# Design review: a nanobody against a BrnT family toxin

The target is a bacterial toxin of the BrnT family. The site spans several strands and neighboring loops, mixing hydrophobic and acidic side chains.

Target sequence: MFYEWDDSKAQVNAIKHGVEFKKIGQFDWDTAVVDLDHRKDFVESRYIAAGYIKDRLHIAVFTIRDENVSLIGLLKANSREIKRYEKKT

Starting nanobody: QVQLQESGGGLVQAGGSLRLSCAASGIDVSRSIAAWYRQTPGKQRERIAIIIQTGRTGYVDSVKGRFTISRDDAKNTMYLQMNSLIPEDTAVYYCNLVKLRRYRADNFWGRGTQVTVSS

Structure prediction before any mutation:
């Protein structure tokens, strides 16, 4: 058991951002930059990760539950996010 | 093979301090989401402090200002400095590292170290 998500959230994300949640299986965590998403990051912490799917930088919003990545959002990175990633790498 | 070893637990009087260590082998602490958890009998394990790859930290309210999570990348070791201890801090403390992979999160746990705070 590896990735999980709410199917209705996946549907909304696909309509809004044009990215299917299933693509998270191709996300390169080895070169990703991970940060905390929320100031209540502690109780139900959300993480934000900038990482590549193939040759395109994406932003993943997720939590970690019971050894699984629980995906909340997945979108192509905008130019600001790309510049931020390049600065940190 | 990943191994996590906690140390530094023990018996301490209220108001005292302890420093817990978690030495890791087979996994880089600096490339992981690192956390301390604690558990009292009959309750679920509770995450109390986290340090992420960038060095940013987070704490539950009950320990904020008293506990400090840190790491030493050269020693591949995570720490929990516990000050102003109270009897309610009595628990088994566990270190936890999460390694994100292409298709899963790998979760690694230490065996735990007992902290007992006497009044």
């Amino acid at each position: 058991m590896f990735y999980e998500w709410d199917d209705s959230k996946a549907q909304v994300n696909a309509i809004k951002h044009g990215v299917e949640f299933k693509k998270i299986g191709q996300f390169d965590w080895d070169t990703a930059v991970v940060d905390l998403d929320h100031r209540k990051d502690f109780v139900e912490s959300r993480y934000i990760a900038a990482g590549y799917i193939k040759d395109r930088l994406h932003i993943a919003v997720f939590t970690i539950r019971d050894e699984n990545v629980s995906l909340i959002g997945l979108l192509k990175a905008n130019s600001r996010e790309i510049k931020r990633y390049e600065k940190k790498t | 093979q990943v191994q996590l070893q906690e140390s530094g637990g023990g018996l301490v009087q209220a108001g005292g301090s302890l420093r817990l260590s978690c030495a890791a082998s087979g996994i880089d602490v600096s490339r992981s989401i690192a956390a301390w958890y604690r558990q009292t009998p009959g309750k679920q394990r509770e995450r109390i402090a986290i340090i992420i790859q960038t060095g940013r930290t987070g704490y539950v309210d009950s320990v904020k200002g008293r506990f400090t999570i840190s790491r030493d990348d050269a020693k591949n070791t995570m720490y929990l400095q516990m000050n102003s201890l109270i009897p309610e801090d009595t628990a088994v403390y566990y270190c936890n590292l999460v390694k994100l992979r292409r298709y899963r999160a790998d979760n690694f746990w230490g065996r735990g170290t007992q902290v007992t705070v006497s009044s």

All structures and outcomes here are computed predictions, untested by experiment. Numbering is sequential along each chain, not by an antibody scheme. Each round edits the reference, the best nanobody so far, which is initially the starting design.

## Round 1

R31F+T54D+R104K edits all three CDRs. Binder Arg31 grazes target Asp30, Thr54 lies near target Asp35, and Arg104 rests on target Phe2. Predicted affinity is far lower. No reliable pose emerges, so repulsion between the new aspartate and target Asp35 is only a possibility.

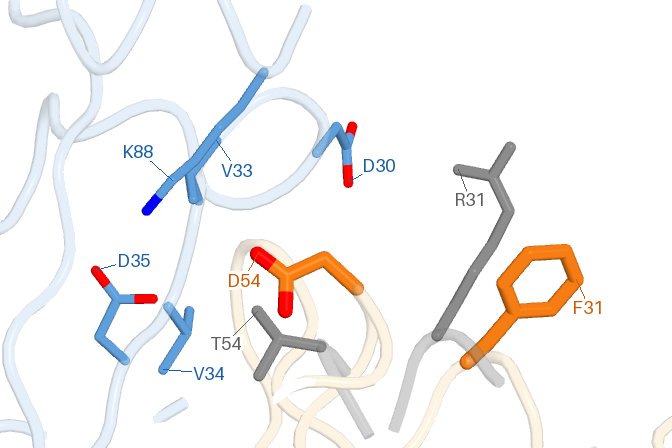
T54D and R31F near target Asp30, Asp35 and Lys88, with old side chains gray, new ones orange and target residues blue. These views use one predicted model apiece and draw its polar contacts as dashes; the text counts only contacts that most of the models share.

## Round 2

I52K+A105Y replaces CDR2 Ile52, which sits against target Asp35 and Leu36, and CDR3 Ala105, which skims target Glu67 and Val69. The design is much less likely to bind, by the model. It cannot be placed with confidence, and either larger side chain might crowd the interface.

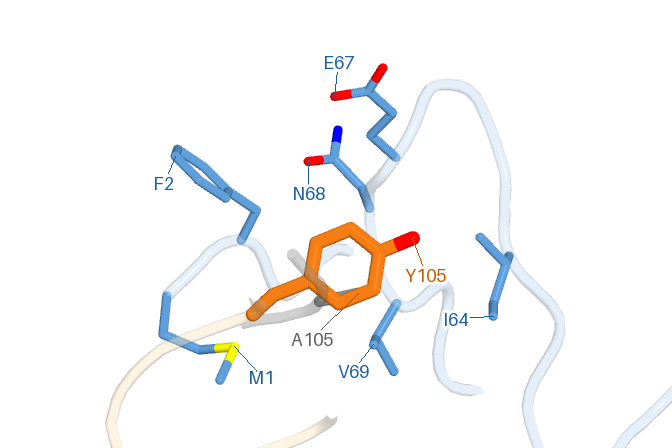
A105Y near target Ile64, Glu67 and Val69.

## Round 3

I52A shortens the side chain facing target Asp35 and Leu36. The modelled interaction gets much stronger, and this becomes the reference. Ala52 still touches target Asp35, while binder Gln53 gains a backbone-to-backbone hydrogen bond with target Val34. In CDR1, Ile33 meets that same valine and Arg31 bonds to the backbone of target Asp30. Removing bulk probably lets CDR2 settle against the target strand.

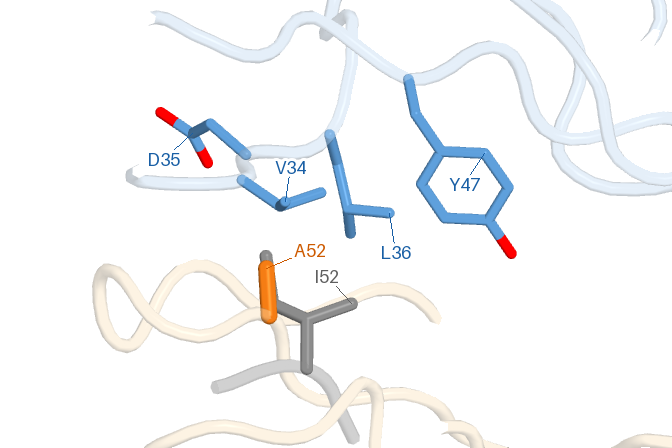
I52A beside target Val34, Asp35 and Leu36.

## Round 4

A52S adds a hydroxyl where alanine touches target Asp35. Predicted affinity is lower. Serine does hydrogen-bond to the aspartate, but that may not repay the cost of stripping water from a polar group. Binder Ala105 also loses target Phe2.

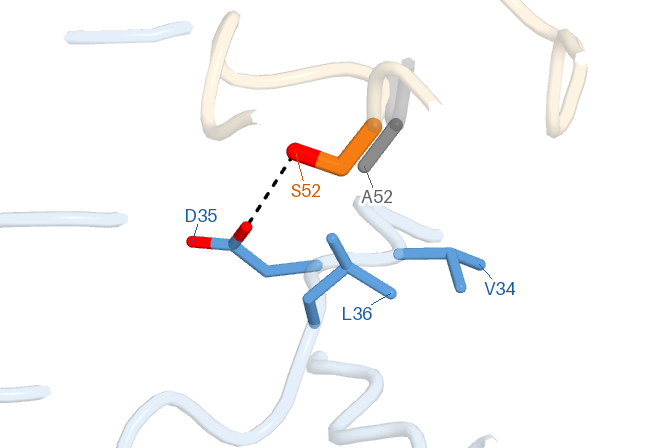
A52S beside target Val34, Asp35 and Leu36.

## Round 5

R102Y+Y103L alters CDR3, where the Arg102 backbone bonds to target Tyr3, and Tyr103 lies against target Tyr3 and Gly25, bonding to the latter's backbone. The pair is expected to reduce affinity sharply. Both replacements make only glancing contact, so the loop has probably lost an anchor.

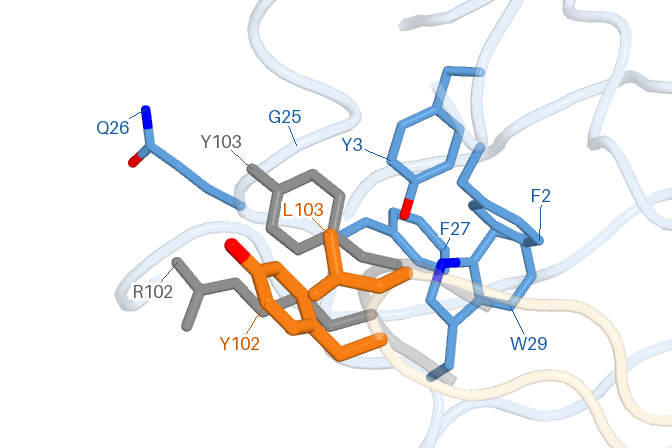
R102Y+Y103L near target Tyr3, Gly25 and Trp29.

## Round 6

In Q53T+R104G+A105I, the old CDR2 Gln53 bonds to target Val34, while Ala105 contacts target Phe2 and Arg104 only brushes it. Predicted affinity is about the same, and the reference stays. Thr53 keeps the backbone pairing, and Ile105 reaches target Met1, Glu67 and Asn68. Lost CDR3 contacts with target Tyr3 may offset the gains.

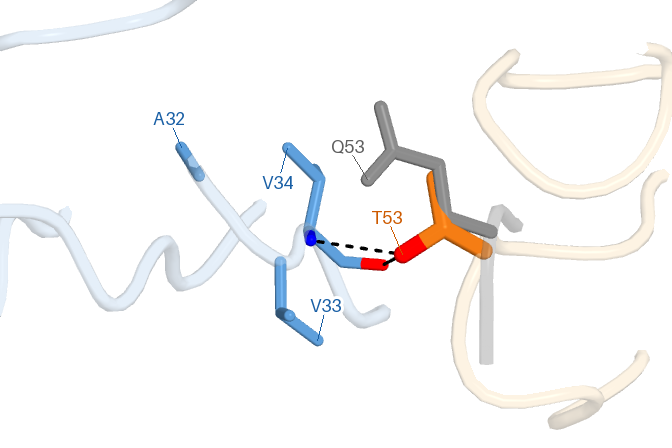
Q53T beside target Ala32, Val33 and Val34.

## Round 7

R56F replaces a CDR2 arginine that forms a salt bridge with target Asp35, lies along target Leu36 and hydrogen-bonds to target His38. The modelled interaction gets far weaker. Phenylalanine still touches the leucine and histidine but makes neither polar link, suggesting that this position needs more than bulk.

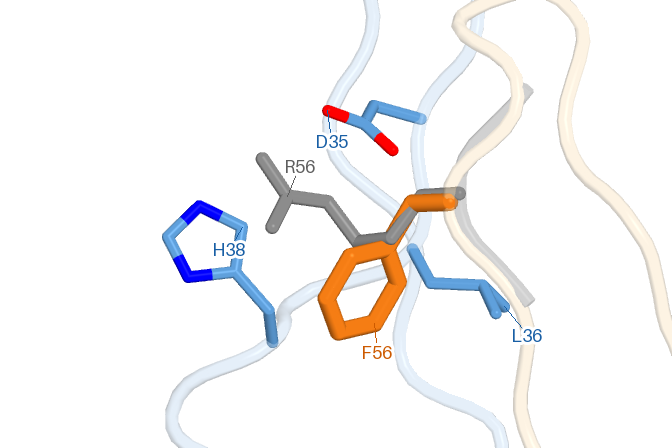
R56F beside target Asp35, Leu36 and His38.

## Round 8

R31M+R101F removes two binder arginines: Arg31 bonds to the backbone of target Asp30, and Arg101 sits loosely by target Trp29 and Asp30. Predicted affinity is much lower. The hydrogen bond disappears and neither replacement fits closely. Losing positive charge near an acidic loop may contribute, though the edits cannot be separated.

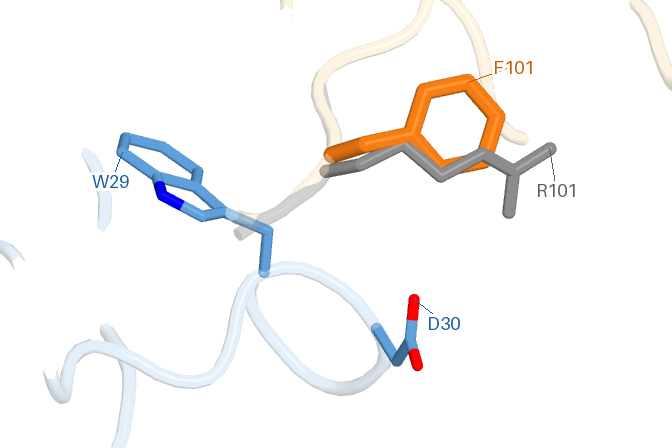
R101F near target Trp29 and Asp30.

## Round 9

R104V changes a CDR3 residue that only grazes target Phe2. By the model, the design is less likely to bind. Valine is just as peripheral, so the contacts do not explain the result.

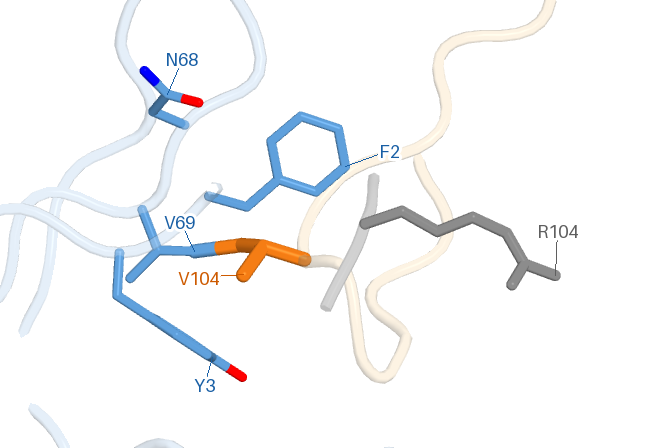
R104V near target Phe2, Tyr3 and Asn68.

## Round 10

R56K+L100I swaps the arginine paired with target Asp35 and the CDR3 leucine nestled against target Trp29, Phe62 and Ile64. The modelled interaction gets weaker. Lys56 keeps the salt bridge but loses the bond to target His38, while Ile100 keeps the same partners. The missing bond or the altered branching could be responsible.

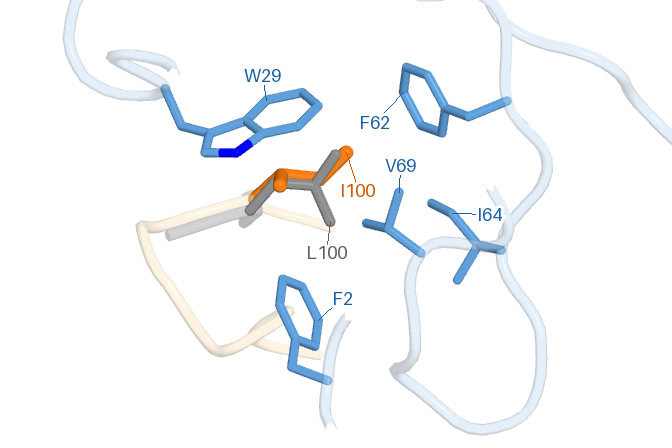
L100I among target Trp29, Phe62 and Ile64.

## Round 11

R101S+R102N+Y103G shrinks three consecutive CDR3 residues. Arg101 makes little contact, Arg102 bonds through its backbone to target Tyr3, and Tyr103 engages target Tyr3 and Gly25. Predicted affinity is higher, and all three edits enter the reference. Asn102 bonds to target Tyr3 and the Gly25 backbone, while Gly103 pairs backbones with target Val69. The slimmer loop probably seats itself differently, though no single edit can take the credit.

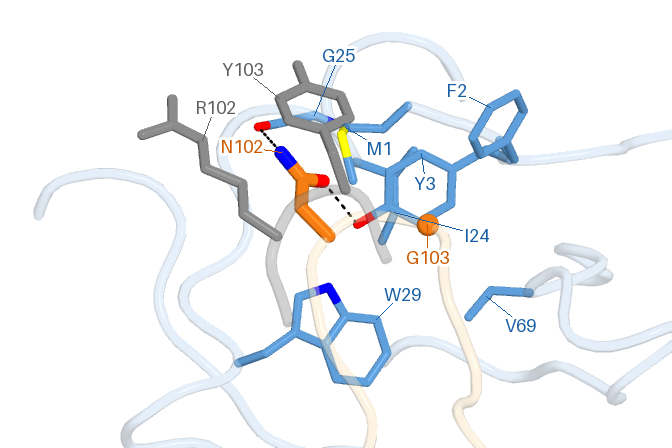
R102N and Y103G near target Tyr3, Gly25 and Val69.

## Round 12

G103S adds a side chain where the binder backbone bonds to target Tyr3 and Val69. The edit is expected to reduce affinity. Both bonds give way to one with target Met1, and binder Asn102 also leaves target Tyr3. This version of the loop may rely on glycine's conformational freedom.

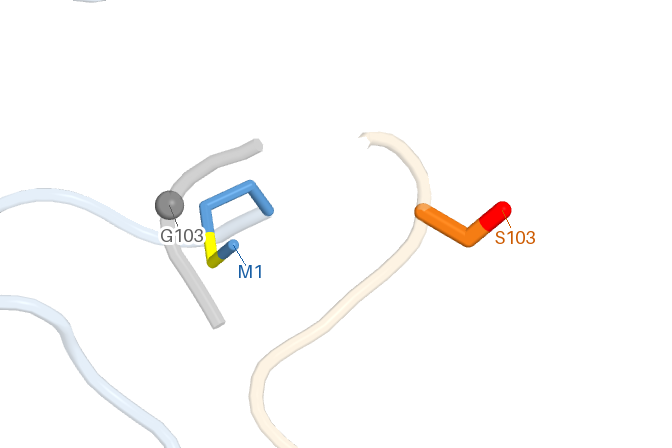
G103S near target Met1, with the old binder laid onto the new pose.

## Round 13

R56Y+Y59I+N102V replaces the salt-bridge partner of target Asp35, a CDR2 tyrosine skimming target Phe42, and the asparagine bonded to target Tyr3 and Gly25. Predicted affinity is lower. The salt bridge and the asparagine's hydrogen bonds vanish, while Ile59 stays marginal. Either polar loss could account for the drop.

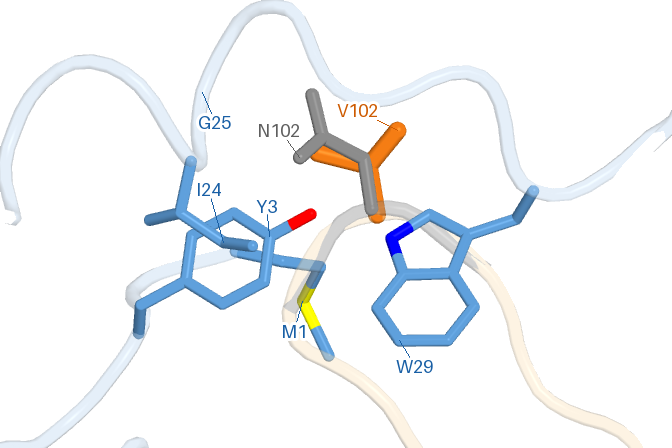
N102V near target Met1, Tyr3 and Gly25.

## Round 14

R104G+A105I acts on the remodelled CDR3. Here Arg104 touches target Phe2 and forms a salt bridge with target Glu67, and Ala105 meets target Ile64 and Glu67. The modelled interaction gets stronger, and both edits carry forward.

Gly104 makes little contact, but Ile105 spreads across target Met1, Ile64, Glu67 and Asn68, and binder Leu100 gains target Met1 and Ile64. Broader packing plausibly outweighs the lost salt bridge. The same pair brings no gain in round 6, so the surrounding loop, or the absence of Q53T, seems to matter.

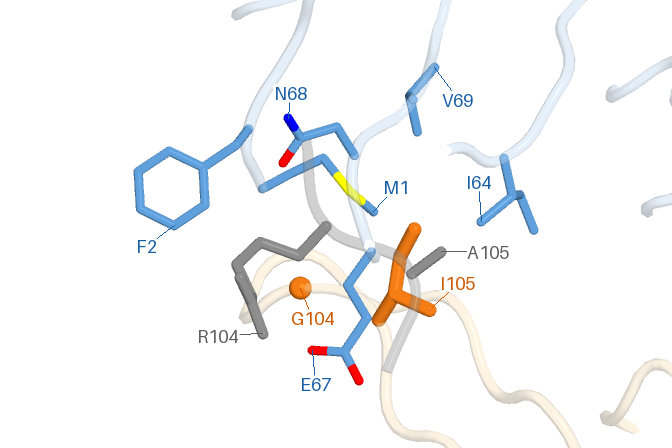
R104G+A105I near target Met1, Ile64, Glu67 and Asn68.

## Round 15

T57K changes a CDR2 threonine at the fringe of target Leu36. Predicted affinity is essentially unchanged, and the edit is not kept. Lysine likewise hardly reaches the target, which probably explains the indifference.

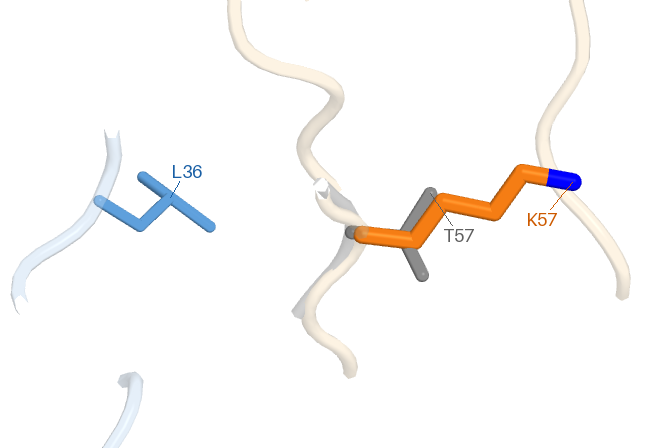
T57K near target Leu36.

## Round 16

A52H+R56K+I105S changes two CDR2 residues against target Asp35 and Leu36, plus the isoleucine covering target Met1 and Ile64. The design is far less likely to bind, by the model. Its pose is uncertain, leaving crowding at binder position 52 and lost hydrophobic contact at 105 as plausible guesses.

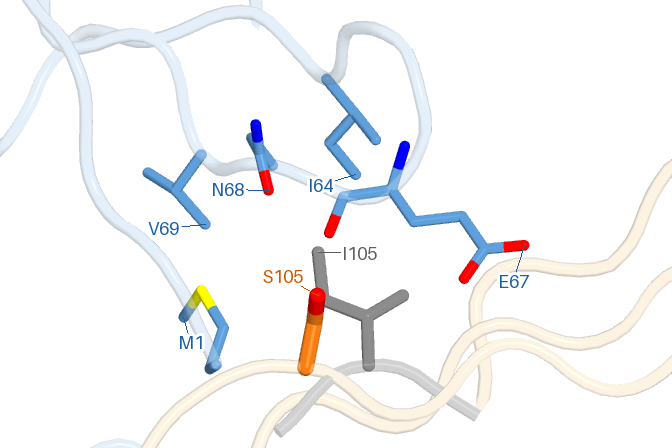
I105S near target Met1, Ile64 and Glu67.

## Round 17

T54R+N102R introduces two arginines. Binder Thr54 bonds to target Asp35 and touches target Lys88, while Asn102 now bonds to target Asp28, Trp29 and Asp30. The modelled interaction gets weaker. Arg102 forms salt bridges with target Asp28 and Asp30, but Arg54 comes close to target Arg84, and that repulsion may outweigh them.

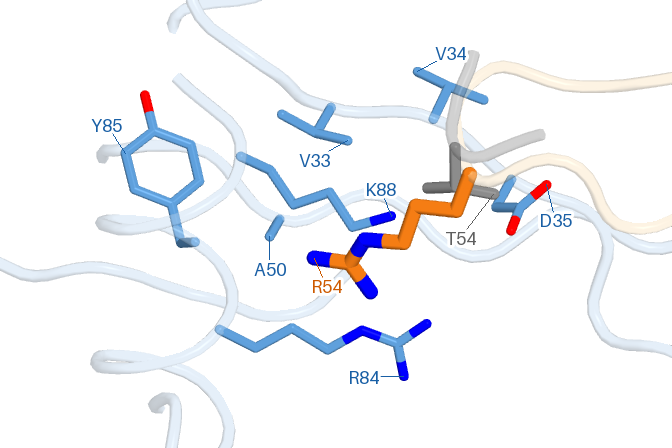
T54R near target Asp35, Arg84 and Lys88.

## Round 18

I50V+G104R trims CDR2 Ile50, which contacts target Leu36, Phe42 and Tyr47, and restores arginine where glycine brushes target Met1. Predicted affinity holds about level, and the reference stays. Val50 keeps only the leucine, and Arg104 remains peripheral. New contacts from framework Arg47 to target Phe42 and Ser45 may compensate.

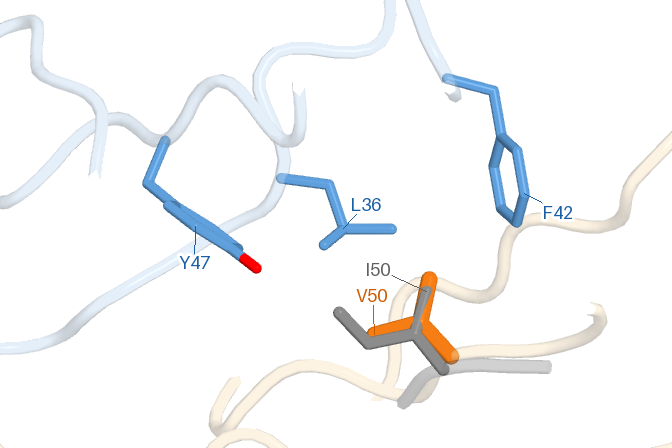
I50V beside target Leu36, Phe42 and Tyr47.

## Final design

The best design comes from round 14 and carries I52A+R101S+R102N+Y103G+R104G+A105I. Its predicted affinity is far higher than the starting design's, and its interface is modelled with confidence.

Final sequence: QVQLQESGGGLVQAGGSLRLSCAASGIDVSRSIAAWYRQTPGKQRERIAIIAQTGRTGYVDSVKGRFTISRDDAKNTMYLQMNSLIPEDTAVYYCNLVKLSNGGIDNFWGRGTQVTVSS

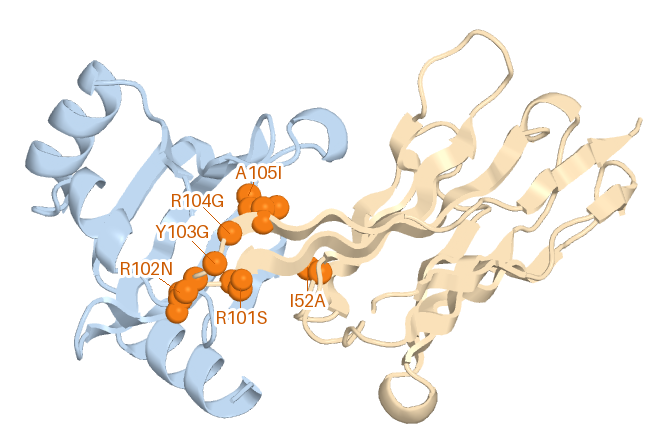
The final complex, with the target pale blue, the binder pale orange and side chains that differ from the start as orange spheres.

## What this target wants

Along target Val34 to Leu36, the predictions favor a close-fitting CDR2: small, nonpolar Ala52, backbone pairing from glutamine or threonine at 53, and Thr54 and Arg56 as polar partners for target Asp35. Binder Ile33, Arg47, Ile50 and Val60 cover the patch around target Phe42 and Tyr47, though only position 50 is varied.

In CDR3, they favor aliphatic Leu100 against target Trp29, Phe62 and Ile64, and Ile105 beside target Met1 and Glu67. Between them, hydrogen-bonding Asn102 and flexible Gly103 suit the final loop. In CDR1, Arg31 adds a bond to the backbone of target Asp30.

Single edits argue against serine at binder position 52 or 103, phenylalanine at 56 and, in the original CDR3, valine at 104. Less certainly, combined edits argue against large side chains at 52, either charge at 54, and hydrophobic replacements at 31, 101 or 102.